User: The target is dynein light chain: MADEKSTPTQATIKSADMADEMQKVAIQTAIDALEKHEIEKDIAAYIKRDFDKRYGPTWHVVVGKSFGSFCTHESGHFVYFYLGSIAILLFKAG
The starting minibinder is: GPAADNTIEVLGPPSVPASVKDEIRRRSYEIAERYPPDAPLLSVLEDMYAAAKRIVDEFVAREGLPDAWVHVNGHRDRSGRRHVQVIIEIREPQ

The predicted pose of the binder on its target:
């Protein structure tokens, strides 16, 4: 029962235009999401909902392992990072 | 004018040589220079994505590497300067 899922805690920032404190929140929110959800869409939805509540709409999140991306974002509101082998793209646009 | 100036950063793992990143950077600046200052950012980024993807695909094919993907993100700062990051990902076969 304990440790049914080992959640990665090593974060690697690949690209950021985001305040350091907000980056820390993004990483912790992703850790929390991975503890609660296994399906990539549900992990992404968790992070989006949290960030929409904390910082206002509209945030977009992609979670996966092998994807390209193409986005524009509001200044100061973009981060792309790995948590273990899982890539998380998080940005505000709109 | 100076308000349409560009800051373009190309990021990738150590397995991507500086020459490949430099080619992508050079081409991206050439693309940016063709657009009027007020062009929709998404249009500029789309052309940059296509060019970067072509260069990366040629590189991985030449080296016999597996799947590659590209991320392009961007924003305009308060002065109207375009900030763009091109991120190259390459996965080794397992």
What is the site like?

Reply: It consists of target strands and adjoining loops, mainly the stretches from Lys14 to Asp17 and from Lys65 to Tyr82. The starting binder has no reliable placement there. All structures and effects on binding described here are computed predictions, not laboratory measurements.

User: What does lysine in place of the binder's Gln85 do?

Reply: Gln85, on the third strand, has no dependable contacts to begin with. Predicted binding is essentially unchanged, so the starting design stays. Lys85 hydrogen-bonds to the backbone of target Ala16, apparently too little to anchor the binder.

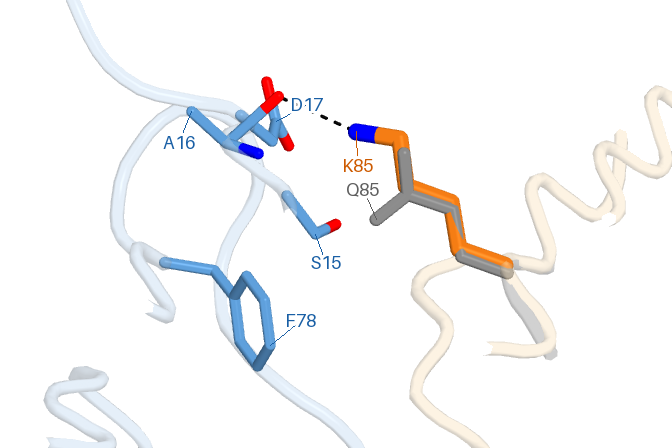
Lysine in place of Gln85 near target Ser15, Ala16, Asp17 and Phe78, with the old side chain gray, the new one orange and target residues blue. The close-ups each come from a single predicted structure, whose polar contacts are dashed; the description keeps to bonds found in a majority of the models.

User: And phenylalanine in place of the binder's Asn73?

Reply: Asn73, on the second strand, likewise has no settled partners. The modelled interface improves greatly, making this the best design so far. Phe73 rests against target Ser69, Cys71, Phe78 and Leu89, a largely hydrophobic patch that probably suits a ring better than a small polar amide.

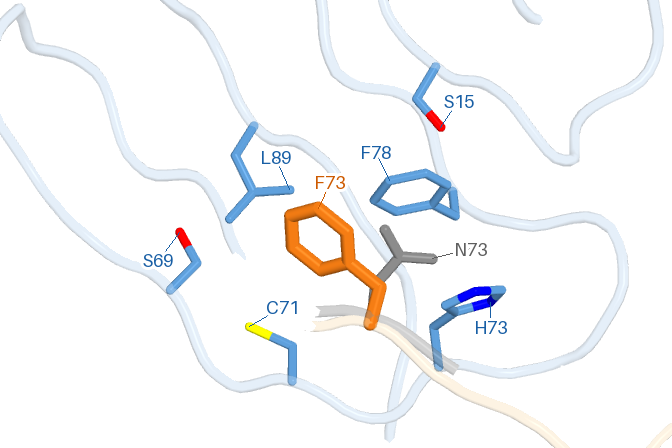
Phenylalanine in place of Asn73, with target Ser69, Cys71, Phe78 and Leu89.

User: What about arginine in place of Glu46 together with tyrosine in place of Leu65?

Reply: Glu46, on the binder's second helix, touches target Phe70, while Leu65, in a binder loop, has no consistent target contact. Predicted affinity rises sharply, and both mutations carry forward. Arg46 still touches Phe70, and Tyr65 finds no steady partner. Binder Leu42 gains target Cys71 and Thr72, and binder Leu45 gains Thr72, though some contacts elsewhere go. The helix may sit better, but this trial cannot credit either mutation alone.

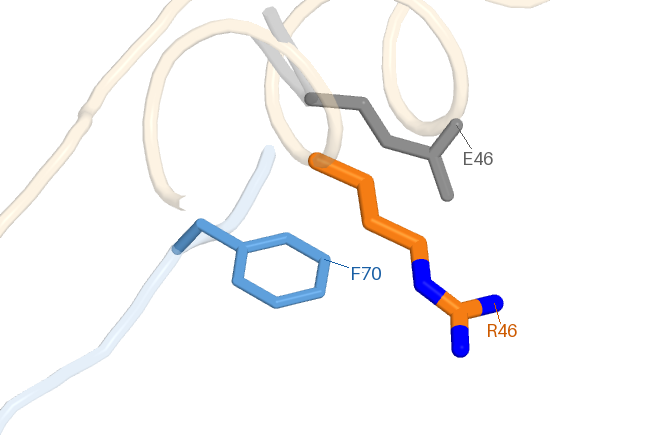
Arginine in place of Glu46, beside target Phe70.

User: Suppose glutamate goes back in place of Arg46, with Tyr65 retained.

Reply: Binder Arg46 lies against target Phe70. The reversal is predicted to weaken binding greatly, so arginine stays. Glu46 also touches Phe70, but binder Leu45 loses target Phe70 and Thr72. Arginine therefore matters in this background, perhaps by helping position the helix.

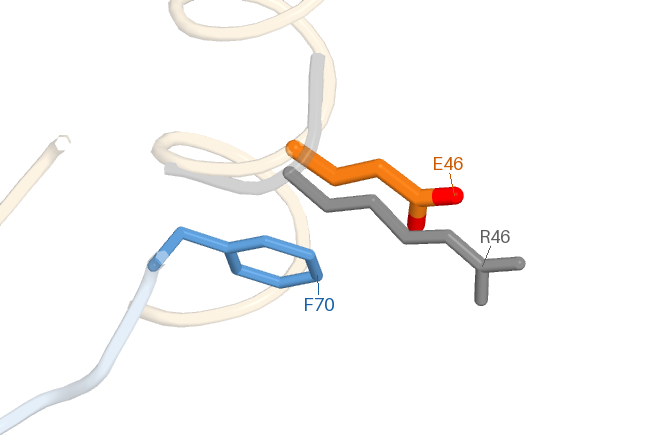
Glutamate in place of Arg46, beside target Phe70.

User: How does tyrosine in place of His75 fare?

Reply: His75, on the binder's second strand, contacts target His73 and Ser75. Predicted binding is about the same, and histidine stays. Tyrosine meets the same residues, suggesting that the larger ring adds nothing useful.

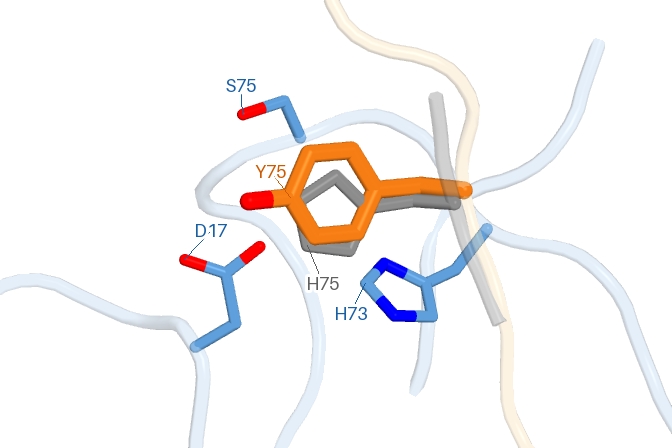
Tyrosine in place of His75, with target Asp17, His73 and Ser75.

User: And aspartate in place of His71?

Reply: His71, on the same binder strand, nestles against target Phe67, Gly68 and Tyr80. It hydrogen-bonds to the target backbone at Phe67 and Ser69, and to the Ser69 and Tyr80 side chains. The modelled interface deteriorates markedly, and the mutation is dropped. Asp71 holds on to Gly68 and Ser69 but loses Phe67 and Tyr80, probably because a short, charged group cannot fill the ring's place between them.

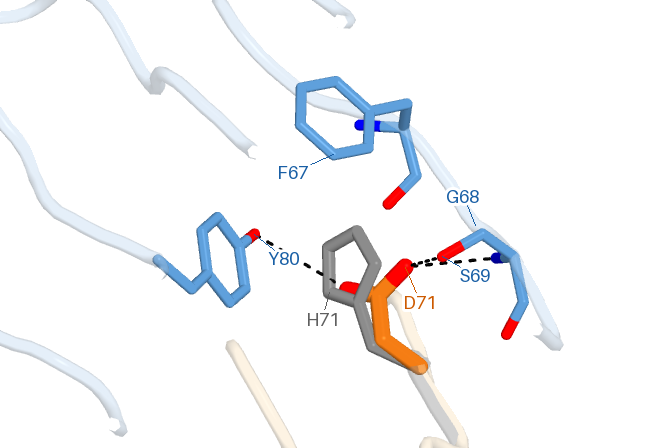
Aspartate in place of His71, with target Phe67, Gly68, Ser69 and Tyr80.

User: What happens with phenylalanine in place of Tyr49?

Reply: Tyr49, on the binder's second helix, leans on target Ser69 and Phe70. Predicted affinity holds roughly level, so tyrosine remains. Phe49 touches both, plus target Gly68, which suggests the hydroxyl is dispensable.

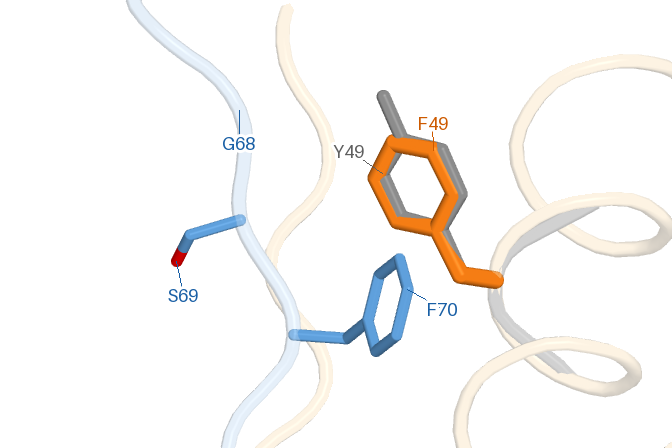
Phenylalanine in place of Tyr49, with target Gly68, Ser69 and Phe70.

User: What of arginine in place of Gln85 plus lysine in place of Glu89?

Reply: On the binder's third strand, Gln85 now hydrogen-bonds to target Ser15, while Glu89 touches and hydrogen-bonds to target Tyr80 and Tyr82. Predicted binding is reduced, and neither mutation is kept. Arg85 retains the Ser15 bond and adds target His73 and Phe78. Lys89 keeps Tyr82 and bonds to the backbone of target Lys65, but loses Tyr80. That loss may outweigh the gains, though either mutation could be responsible.

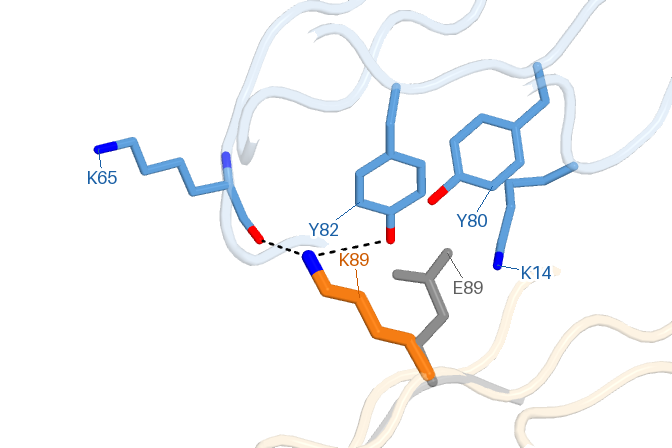
Lysine in place of Glu89, with target Lys14, Lys65, Tyr80 and Tyr82.

User: And proline in place of Val72?

Reply: Binder Val72 pairs, backbone to backbone, with target Ser69 and Cys71. Predicted affinity falls steeply, so valine stays. Pro72 keeps the Cys71 bond and touches target Phe70, but the Ser69 bond disappears. Proline has no backbone amide hydrogen to donate, which likely disrupts the strand pairing.

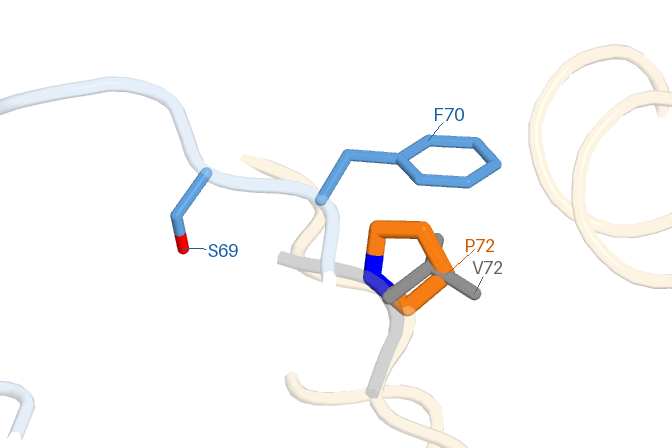
Proline in place of Val72, with target Ser69 and Phe70.

User: What does methionine in place of His71 do?

Reply: Binder His71 has its network with target Phe67, Gly68, Ser69 and Tyr80. The mutation is predicted to weaken binding severely and is discarded. The binder can no longer be placed reliably, plausibly because methionine cannot reproduce the ring's hydrogen bonds.

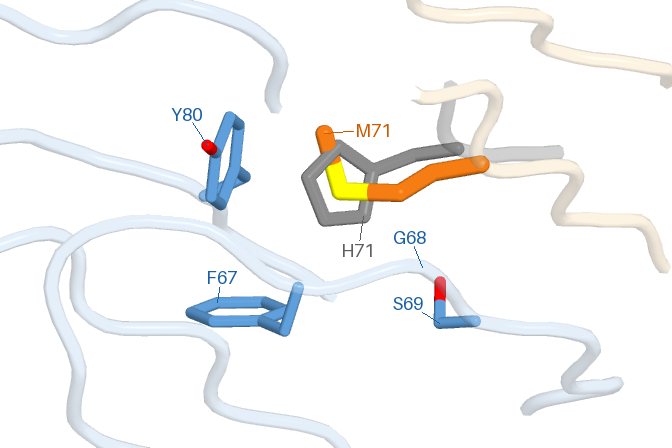
Methionine in place of His71, with target Phe67, Gly68, Ser69 and Tyr80.

User: How about lysine in place of His75?

Reply: Binder His75 still touches target His73 and Ser75. Predicted binding is improved, and this becomes the best design so far. Lys75 keeps both neighbours, hydrogen-bonds to Ser75 and forms a salt bridge with target Asp17. A flexible, positive side chain seems to supply what histidine and tyrosine do not.

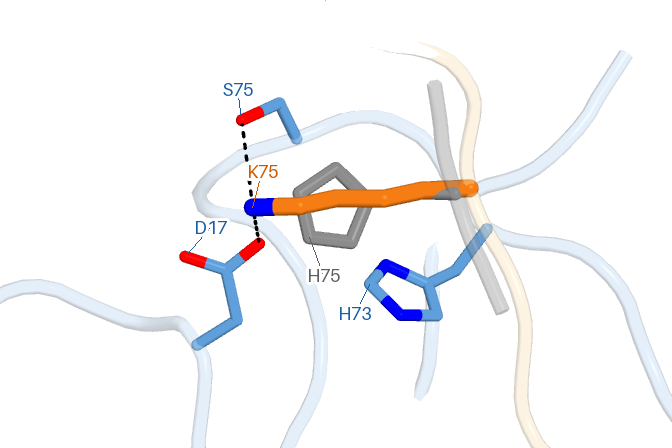
Lysine in place of His75, with target Asp17, His73 and Ser75.

User: With Lys75 in the binder, what does methionine in place of His71 do?

Reply: His71 makes the same contacts with target Phe67, Gly68, Ser69 and Tyr80. Predicted affinity again falls sharply, and histidine stays. This time there is a pose to inspect: Met71 touches Phe67, Gly68 and Tyr80 without hydrogen-bonding, supporting the idea that packing alone is insufficient here.

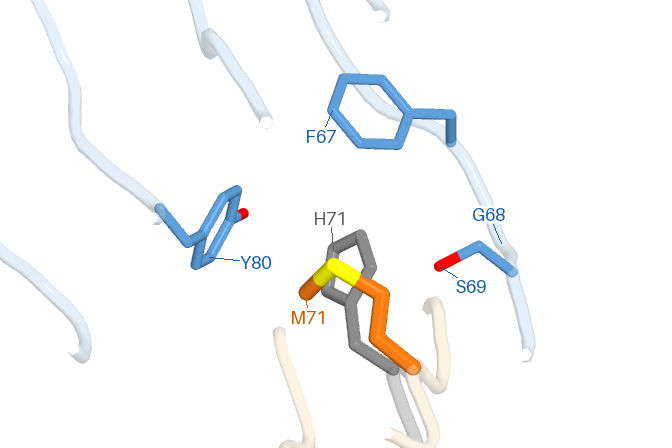
Methionine in place of His71, among target Phe67, Gly68, Ser69 and Tyr80.

User: And leucine in place of Val70?

Reply: Val70, on the binder's second strand, shares a backbone hydrogen bond with target Ser69. The modelled interface deteriorates greatly, so valine remains. Leu70 preserves that bond, but binder Leu42 loses target Phe70, Cys71 and Thr72. The extra bulk may displace the helix, though the residue's own contacts do not explain the result.

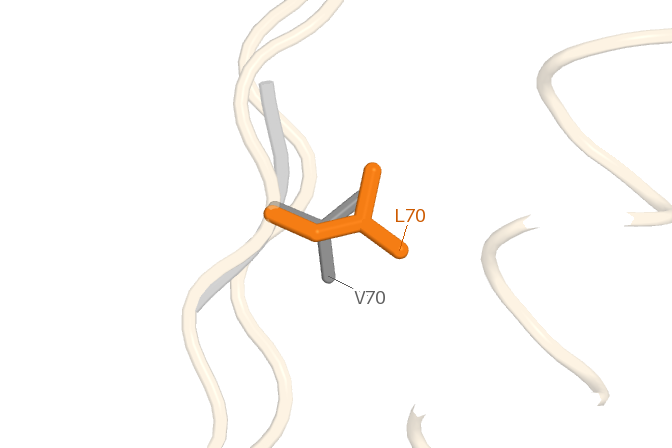
Leucine in place of Val70, with no target residue near enough to draw.

User: What about arginine in place of Leu45?

Reply: Leu45, on the binder's second helix, sits against target Phe70 and Thr72. Predicted binding is greatly reduced, and leucine is retained. No dependable pose emerges, perhaps because a long, charged side chain fits poorly where leucine packs.

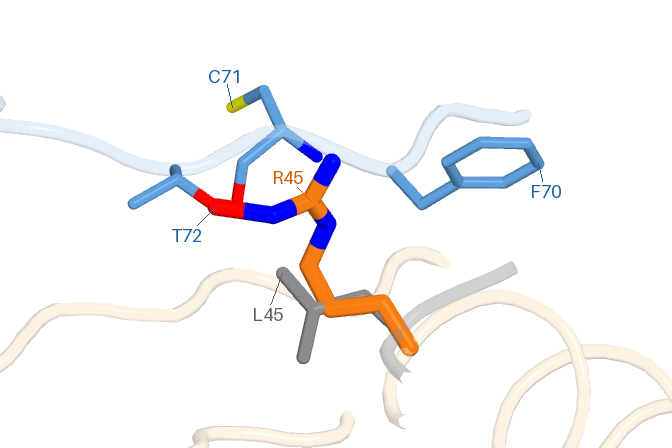
Arginine in place of Leu45, with target Phe70, Cys71 and Thr72.

User: And leucine in place of Gln85?

Reply: Binder Gln85 hydrogen-bonds to target Ser15. Predicted affinity falls a long way, so glutamine stays. The binder's placement becomes uncertain, leaving no contacts to explain the drop, although leucine's inability to make that hydrogen bond may contribute.

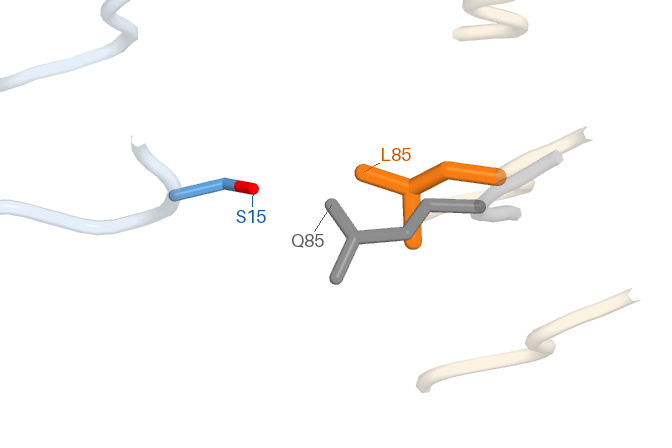
Leucine in place of Gln85, beside target Ser15.

User: What about isoleucine in place of Val72 with tryptophan in place of Phe73?

Reply: Binder Val72 pairs with target Ser69 and Cys71, and binder Phe73 now contacts target Cys71, Phe78, Tyr80 and Leu89. Together the mutations are predicted to weaken binding greatly, and both are dropped. Those contacts persist, while Ile72 adds target Phe70 and Trp73 hydrogen-bonds to Ser69. However, binder Leu42, Leu45 and Tyr49 lose some packing. Added bulk may push the helix away, but neither mutation can be singled out.

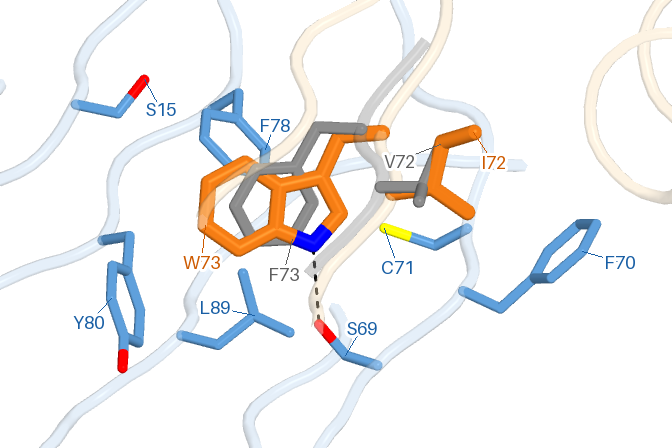
Isoleucine and tryptophan in place of Val72 and Phe73, with target Ser69, Phe70, Cys71, Phe78, Tyr80 and Leu89.

User: Which design is best overall?

Reply: The binder carrying Arg46, Tyr65, Phe73 and Lys75 has a confidently modelled interface and greatly improved predicted binding over the start. Its sequence is: GPAADNTIEVLGPPSVPASVKDEIRRRSYEIAERYPPDAPLLSVLRDMYAAAKRIVDEFVAREGYPDAWVHVFGKRDRSGRRHVQVIIEIREPQ

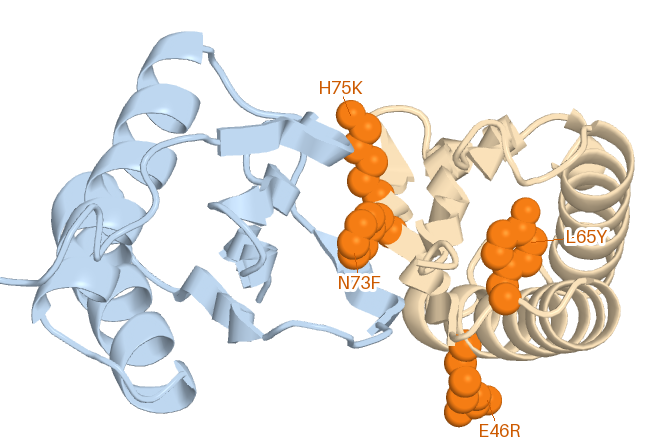
The final complex, with the target pale blue, the binder pale orange and side chains that differ from the start as orange spheres.

User: What does this target want from a binder?

Reply: The predictions favor a binder strand whose Val70, Val72 and Gly74 pair with the target backbone at Ser69, Cys71 and His73. Along that binder strand, they favor a hydrogen-bonding histidine at 71, phenylalanine at 73 for the hydrophobic patch, and a positive lysine at 75 for target Asp17.

On the binder's helix, they favor nonpolar Leu42 and Leu45, arginine at 46 and an aromatic ring at 49, all around target Phe70. Polar Gln85 and Glu89 on the binder add hydrogen bonds to target Ser15, Tyr80 and Tyr82. The contribution of binder Tyr65 remains unknown.

In the binder, the predictions disfavor proline at 72, aspartate or methionine at 71, arginine at 45, glutamate at 46 and leucine at 85. They also count against extra bulk at 70 or at 72 and 73 together, and against positive charges introduced jointly at 85 and 89.